The target is a PemK/MazF family toxin from a type II toxin-antitoxin system of Actinomycetes.

Target sequence: MSNRFFRGQIWAATLPGLSEEEFYLVISQNPRNHGLGTALVVRITSKVKPDLASIVRIPAGEPVRGRVLCDDIEEMRDADAHRLLGAFSPLTMRMVSRALRVALALD

Starting binder: MIEDLTDEEFFEYLMSAFTNAVNGLRKTGKMSKSKKEKLKARFEKEIEKITDPENKEVFREYLEELD

Computed backbone of the complex, before any changes:
Amino acid sequence: MSNRFFRGQIWAATLPGLSEEEFYLVISQNPRNHGLGTALVVRITSKVKPDLASIVRIPAGEPVRGRVLCDDIEEMRDADAHRLLGAFSPLTMRMVSRALRVALALD
Amino acid sequence: MIEDLTDEEFFEYLMSAFTNAVNGLRKTGKMSKSKKEKLKARFEKEIEKITDPENKEVFREYLEELD
């Protein structure tokens, strides 16, 4: 059974070449996710990080805690994903969208 | 806040809310057929508020993928 990735979902996954499971936020468009069977993701960390515009502090009330590293974009394949942890609210996804614009130098 | 959502953001909200509710039930180990059906019924009422026909069908399919 293949995973179906939706923007805003948070997955526990182990990407190729890494030994540790990490948490990843799906940021790519749903038609792209469906068409390619993979997702573009950014890593969520519990580590303390500098206050950069490309790093989002996750608001209280979301399914996970920590910081979203919007400059750390990776591809997550179906086989990499282990379990679905939840999904961020639209308000948090607006914060992520702003941080991605900063990270990628978009208008 | 939620009242100011675009059509796509409203769809994302419904997907997120359903996903979080399902995971909440799984974490408790209390995913009975009755609870699954009640959860589906709650979210089925919201389907008609989705404006994009493709998103409606995606949400319907997502509701059915619950085990």

All structures and effects on binding described here are computed rather than measured, and may be mistaken.

## Mutant 1: positions 13 and 16

In the binder's first helix, tyrosine 13 changes to serine and serine 16 to tyrosine, and the mutant ranks lower than the starting design, which remains the reference. Tyr13 normally rests on target Pro90, while Ser16 hydrogen-bonds to the backbone of target Ala87 and Phe88. The mutant cannot be placed reliably, but it may both uncover the proline and crowd that backbone.

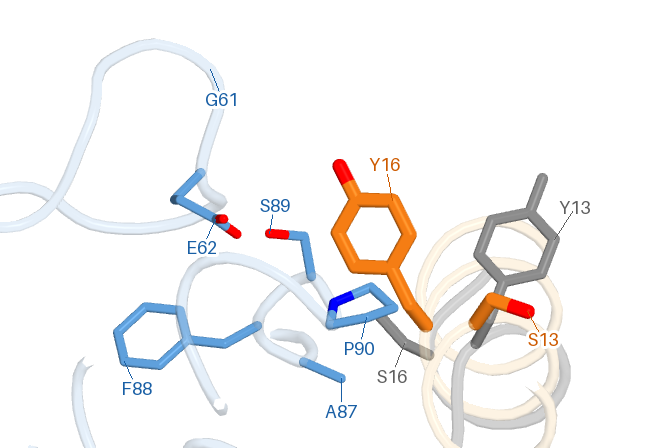
Serine 16 to tyrosine and tyrosine 13 to serine, with old side chains in gray, new ones in orange, and target residues including Ala87, Phe88 and Pro90 in blue. Throughout, dashed lines are the polar contacts of just the one model drawn; the discussion ignores those that don't recur across predictions.

## Mutant 2: positions 61 and 62

Changing glutamate 61 to proline and tyrosine 62 to arginine, in the third helix, is predicted to be harmful. In the reference, Glu61 forms a salt bridge with target Arg4, and Tyr62 lies against target Phe6 and hydrogen-bonds to target Gln9. The new arrangement is uncertain. Proline could distort the helix, and arginine would bring positive charge toward an already basic patch.

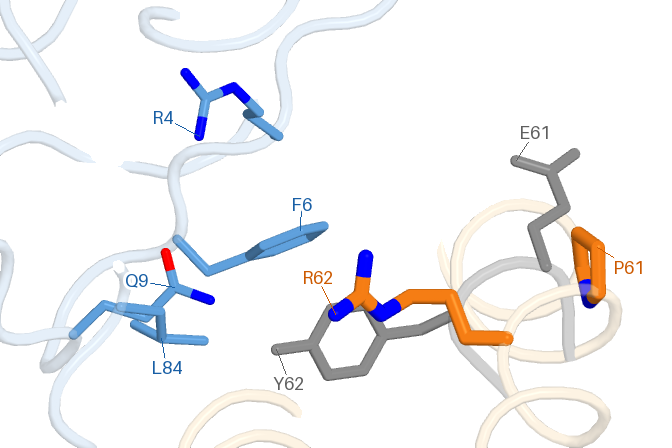
Tyrosine 62 to arginine and glutamate 61 to proline, with target Arg4, Phe6 and Gln9.

## Mutant 3: position 23

With asparagine 23 changed to valine in the first helix, the modelled interface improves greatly. The asparagine hydrogen-bonds to the backbone of target Leu84 and Leu85, whereas valine packs against those strand residues. Binder Ser16 also loses its bonds to the target backbone, so nonpolar contact here seems worth more than the polar contacts given up. This mutant becomes the reference.

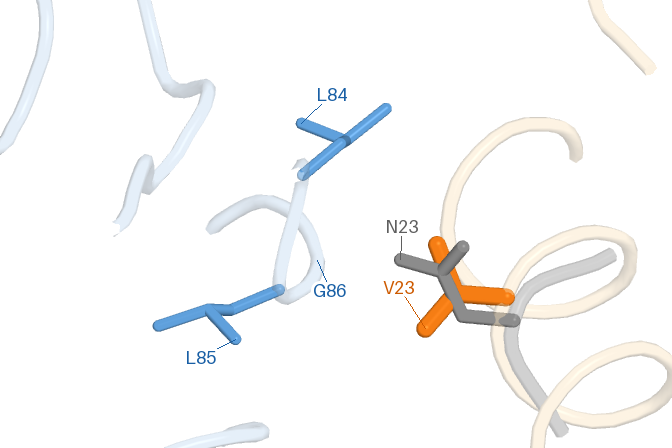
Asparagine 23 to valine, beside target Leu84, Leu85 and Gly86.

## Mutant 4: positions 26 and 66

Arginine 26 to tryptophan, together with leucine 66 to valine, ranks far lower. Both original residues only graze target Leu84, Arg26 from the first helix and Leu66 from the binder's tail. No dependable complex emerges, and such light contacts do not explain so large a drop.

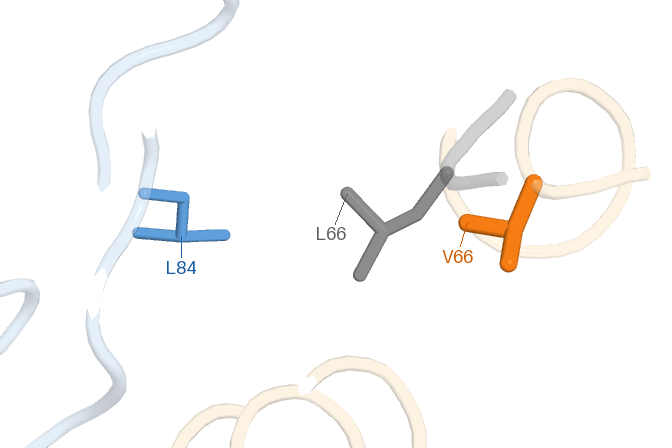
Leucine 66 to valine, near target Leu84.

## Mutant 5: positions 20 and 26

The pairing of asparagine 20 to arginine with arginine 26 to lysine is predicted to be very harmful. Asn20, in the first helix, hydrogen-bonds to the backbone of target Ala87, while Arg26 merely brushes target Leu84. That makes position 20 the likelier cause, although the changes come together and the mutant's own contacts cannot be trusted.

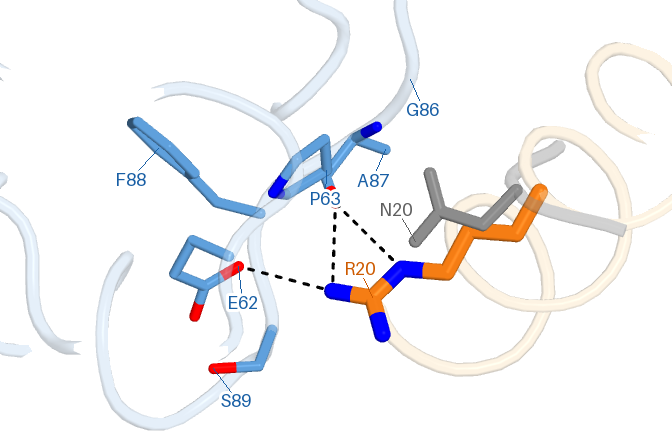
Asparagine 20 to arginine, with target Glu62, Pro63 and Ala87.

## Mutant 6: positions 15 and 58

Methionine 15 changes to isoleucine and valine 58 to serine, and the design ranks far higher. These positions, in the first and third helices, touch target Phe6 both before and after. Binder Phe11 now joins them on that ring, and binder Ser16 recovers its hydrogen bonds to the backbone of target Ala87 and Phe88. The new side chains may let the helices settle better around the phenylalanine, though neither can be credited alone. Both carry forward in the new reference.

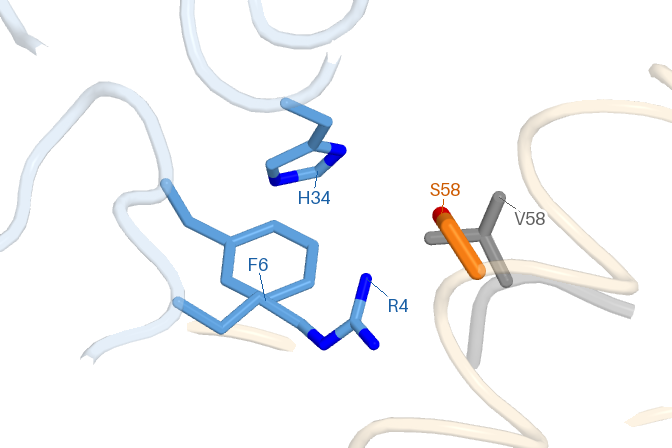
Valine 58 to serine, with target Arg4, Phe6 and His34.

## Mutant 7: positions 5 and 9

When leucine 5 changes to valine and glutamate 9 to arginine, the modelled interface deteriorates sharply. Leu5, in the opening loop, and Glu9, in the first helix, both lean on target Pro90, and Glu9 forms a salt bridge with target Arg94. Valine makes no lasting contact, and Arg9 sets its positive charge beside that of target Arg94. Binder Tyr13 also leaves target Pro90 and binder Ser16 leaves target Ala87, as though repulsion and lost packing loosen this end of the helix.

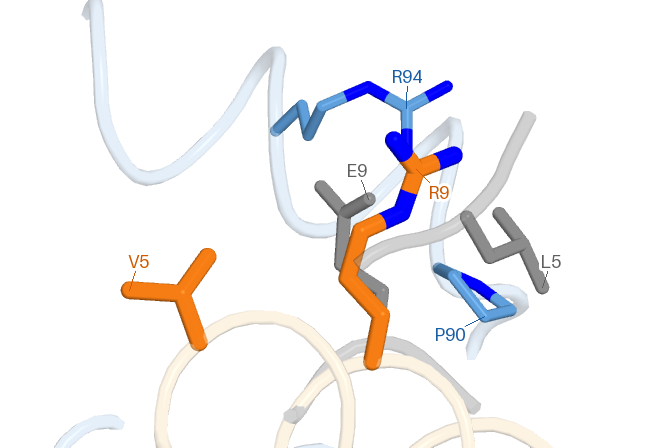
Glutamate 9 to arginine and leucine 5 to valine, near target Pro90 and Arg94.

## Mutant 8: positions 9 and 23

A mutant carrying glutamate 9 to aspartate and valine 23 to tyrosine ranks much lower. Its position on the target is unresolved, so any explanation is tentative. Aspartate keeps the charge but may not reach target Arg94 and Pro90 as glutamate does, and tyrosine may be too bulky for valine's place against target Leu84 and Leu85.

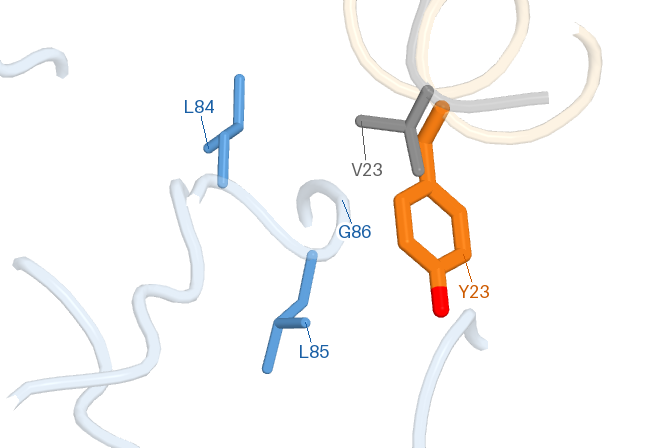
Valine 23 to tyrosine, beside target Leu84, Leu85 and Gly86.

## Mutant 9: position 20

On its own, asparagine 20 to serine is predicted to be strongly harmful. The hydrogen bond to the backbone of target Ala87 disappears, and serine finds no stable partner on the target. Serine can hydrogen-bond too, but it is probably too short to span this gap. Because the change is isolated, it shows directly that the prediction depends on this position.

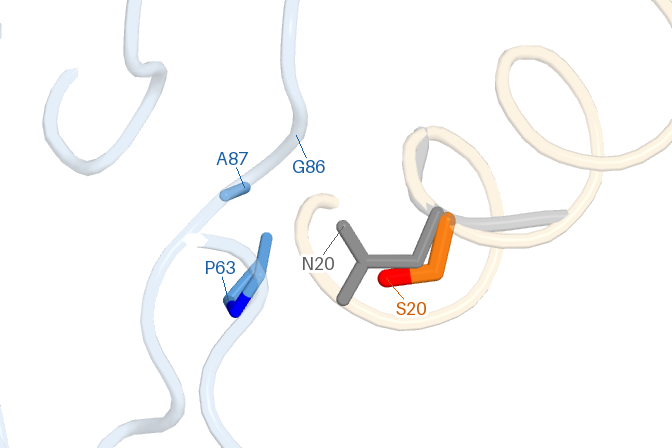
Asparagine 20 to serine, with target Pro63, Gly86 and Ala87.

## Mutant 10: positions 20 and 23

Here asparagine 20 changes to arginine and valine 23 to isoleucine, and the modelled interface deteriorates badly. Arg20 keeps the bond to the backbone of target Ala87, adds a salt bridge with target Glu62 and touches target Pro63. Ile23 holds on to target Leu85 but loses valine's contact with target Leu84. The contacts alone do not account for the drop. Perhaps the larger side chains keep the helix from lying snugly along the target strand.

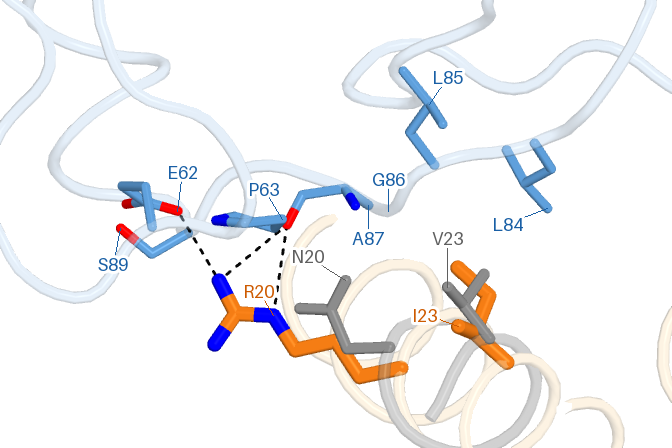
Asparagine 20 to arginine and valine 23 to isoleucine, with target Glu62, Pro63, Leu84, Leu85 and Ala87.

## Mutant 11: positions 12 and 62

Combining glutamate 12 to aspartate with tyrosine 62 to alanine ranks far lower. In the first helix, Asp12 loses glutamate's salt bridge with target Arg7 and only skims target Pro90. Ala62 still touches target Phe6 but cannot hydrogen-bond to target Gln9, which pairs with binder Thr19 instead. Binder Glu9 also slips off target Pro90, and binder Ser16 off target Ala87. Either shortened side chain could be responsible.

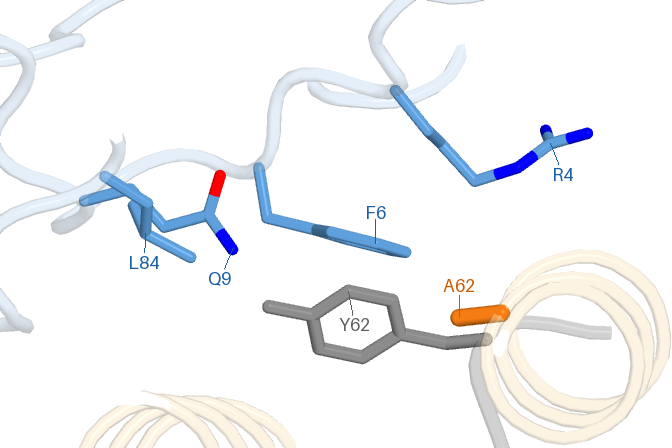
Tyrosine 62 to alanine, with target Arg4, Phe6, Gln9 and Leu84.

## Mutant 12: positions 54 and 62

Glutamate 54 to arginine plus tyrosine 62 to phenylalanine is predicted to be very harmful. Position 54, in the third helix, has no persistent target contact in either form. Phe62 stays against target Phe6 but lacks the hydroxyl that bonds to target Gln9. Again binder Thr19 takes up that glutamine and binder Glu9 leaves target Pro90. The resemblance to the previous mutant suggests that the hydroxyl matters, though the charge reversal at 54 may contribute.

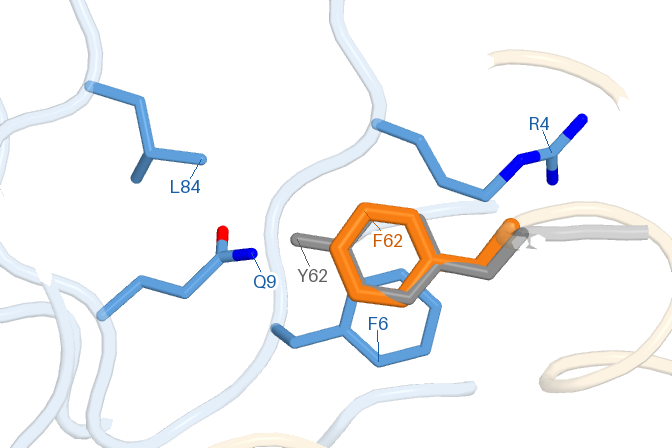
Tyrosine 62 to phenylalanine, near target Phe6 and Gln9.

## Mutant 13: positions 16 and 31

With serine 16 changed to alanine and methionine 31 to leucine, the modelled interface improves. Ala16 gives up serine's hydrogen bonds to the backbone of target Ala87 and Phe88 but still nestles against Ala87. Position 31 lies in a loop and makes no regular target contact before or after. Alanine may suit a close fit while favoring the helix, but its effect is not separated from leucine's. The reference now takes on both changes.

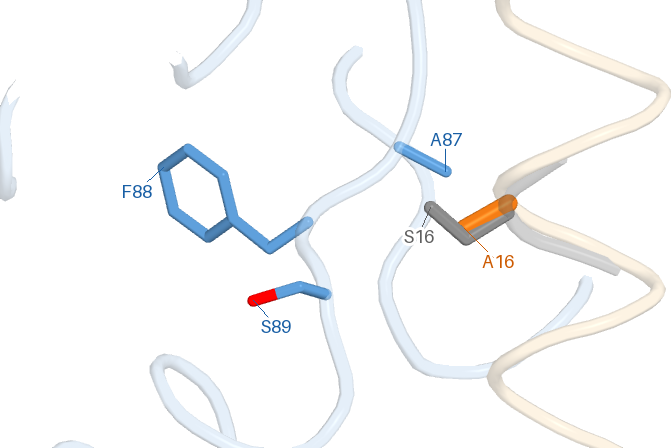
Serine 16 to alanine, beside target Ala87, Phe88 and Ser89.

## Mutant 14: positions 19 and 61

Changing threonine 19 to leucine and glutamate 61 to isoleucine sends the design far lower in rank. Thr19, in the first helix, fits against target Leu84, Gly86 and Ala87, and Glu61 pairs with target Arg4. The mutant has no reliable placement. Leucine may be too large for that close approach to the strand, and isoleucine cannot form the salt bridge.

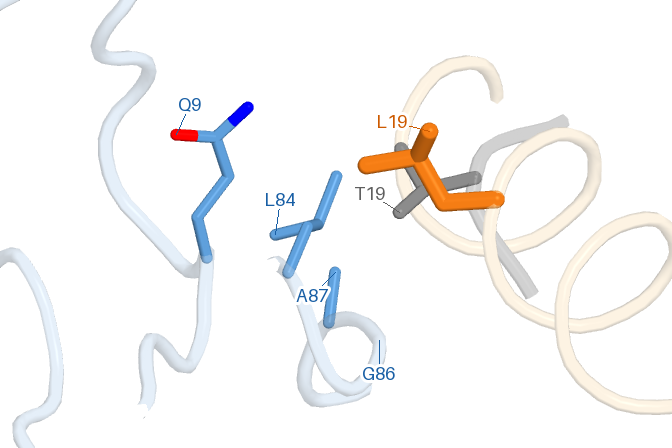
Threonine 19 to leucine, with target Gln9, Leu84, Gly86 and Ala87.

## Mutant 15: positions 11 and 20

Phenylalanine 11 to leucine, made alongside asparagine 20 to arginine, is predicted to be severely harmful. The reference uses Phe11 against target Phe6 and Asn20 against the backbone of target Ala87, and what the replacements do is unclear. Arg20 has now fared poorly with three different partner changes, which casts suspicion on it without isolating it.

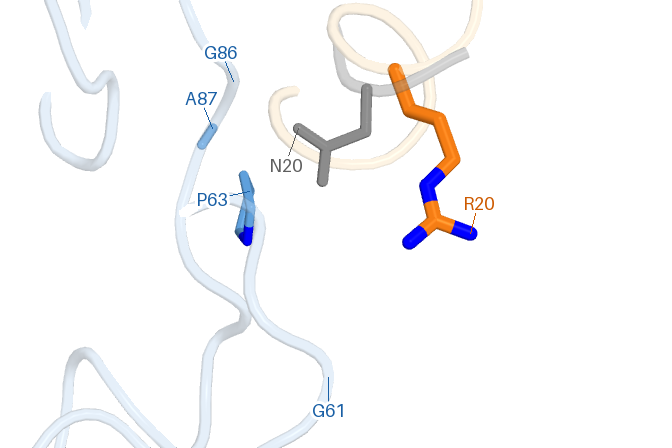
Asparagine 20 to arginine, near target Pro63, Gly86 and Ala87.

## Mutant 16: position 9

The single change of glutamate 9 to lysine makes the modelled interface deteriorate greatly. A like charge near target Arg94 replaces the salt bridge, and the backbone of binder Asp4 loses its hydrogen bond to that arginine. Binder positions 5, 9 and 13 all cease to pack against target Pro90. Together with the earlier arginine at position 9, this suggests that positive charge here unseats the surrounding patch.

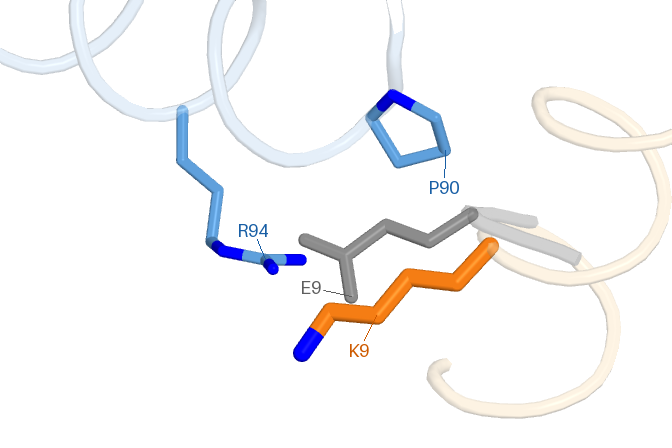
Glutamate 9 to lysine, with target Pro90 and Arg94.

## Mutant 17: positions 15 and 61

Isoleucine 15 changes to glutamate and glutamate 61 to lysine, and the result ranks much lower. Glu15 still touches target Phe6 and adds a hydrogen bond to target Asn30, while Lys61 trades the salt bridge with target Arg4 for a glancing contact with target Asn3. Binder Asp4, Leu5 and Phe11 lose their contacts with target Arg94, Pro90 and Phe6, respectively. A charge within the nonpolar cluster and the broken ion pair are both plausible costs.

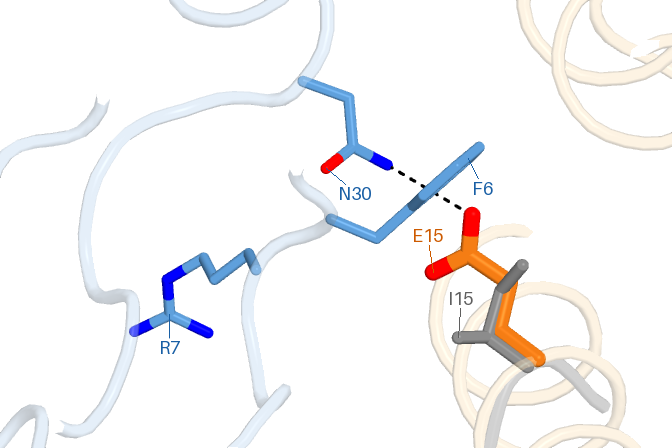
Isoleucine 15 to glutamate, with target Phe6, Arg7 and Asn30.

## Mutant 18: position 27

Lysine 27 to glutamate is predicted to be harmless, leaving the rank about the same. Neither side chain engages the target from this spot in the first helix, which probably explains why a charge reversal is tolerated here and not at position 9. The reference keeps its lysine.

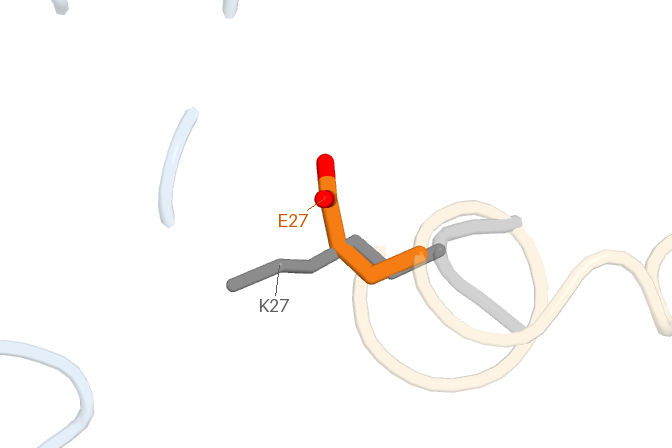
Lysine 27 to glutamate, with no target residue close enough to be drawn.

## Mutant 19: positions 5 and 12

Leucine 5 to phenylalanine with glutamate 12 to serine ranks about level with the reference. Phe5 keeps the contact with target Pro90 and extends to target Leu91. Ser12 loses the salt bridge with target Arg7 and just brushes target Pro90, and binder Asp4 loses its backbone bond to target Arg94. The added packing may offset these losses, or the lost contacts may matter little. Neither change is kept.

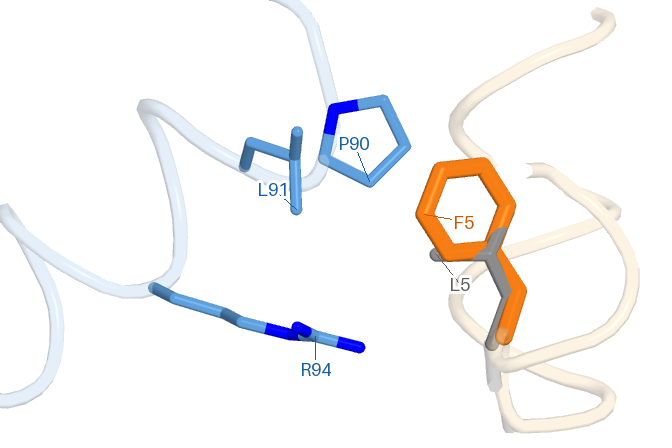
Leucine 5 to phenylalanine, with target Pro90, Leu91 and Arg94.

## The resulting design

Mutant 13 is the best overall and ranks far higher than the start, with a confidently predicted interface. It carries methionine 15 to isoleucine, serine 16 to alanine, asparagine 23 to valine, methionine 31 to leucine and valine 58 to serine.

Final binder: MIEDLTDEEFFEYLIAAFTNAVVGLRKTGKLSKSKKEKLKARFEKEIEKITDPENKESFREYLEELD

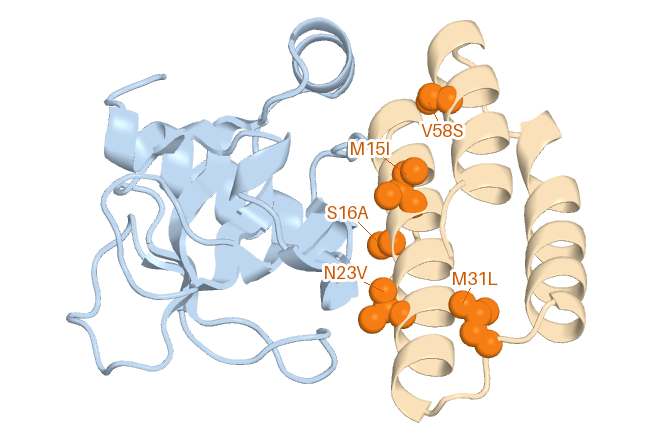
The whole final complex, with the target in pale blue, the binder in pale orange and side chains that differ from the start as orange spheres.

## What this target wants

Along the target strand from Leu84 to Ala87, the predictions favor compact side chains on the binder's first helix: Ala16, Thr19, Asn20 and Val23. The firmest evidence is for a small nonpolar residue at 23 and an asparagine at 20 that reaches the backbone of target Ala87. Every mutant with a bulkier residue at one of these four positions ranks lower, though each also carries a second change.

Around target Phe6, the favored arrangement is nonpolar packing from binder Phe11 and Ile15, a small Ser58, and a Tyr62 whose hydroxyl can reach target Gln9. Target Pro90 is covered by binder Leu5, Glu9 and Tyr13.

Opposite the target's arginines, the predictions favor acidic residues, most clearly binder Glu9 facing target Arg94. Binder Glu61 and Glu65 pair with target Arg4, while the bridge from binder Glu12 to target Arg7 may be dispensable. The predictions argue most directly against positive charge at binder position 9 and shortening Asn20 to serine. More tentatively, they argue against bulk along the target strand, charge at position 15, and giving up Glu61 or the hydroxyl of Tyr62.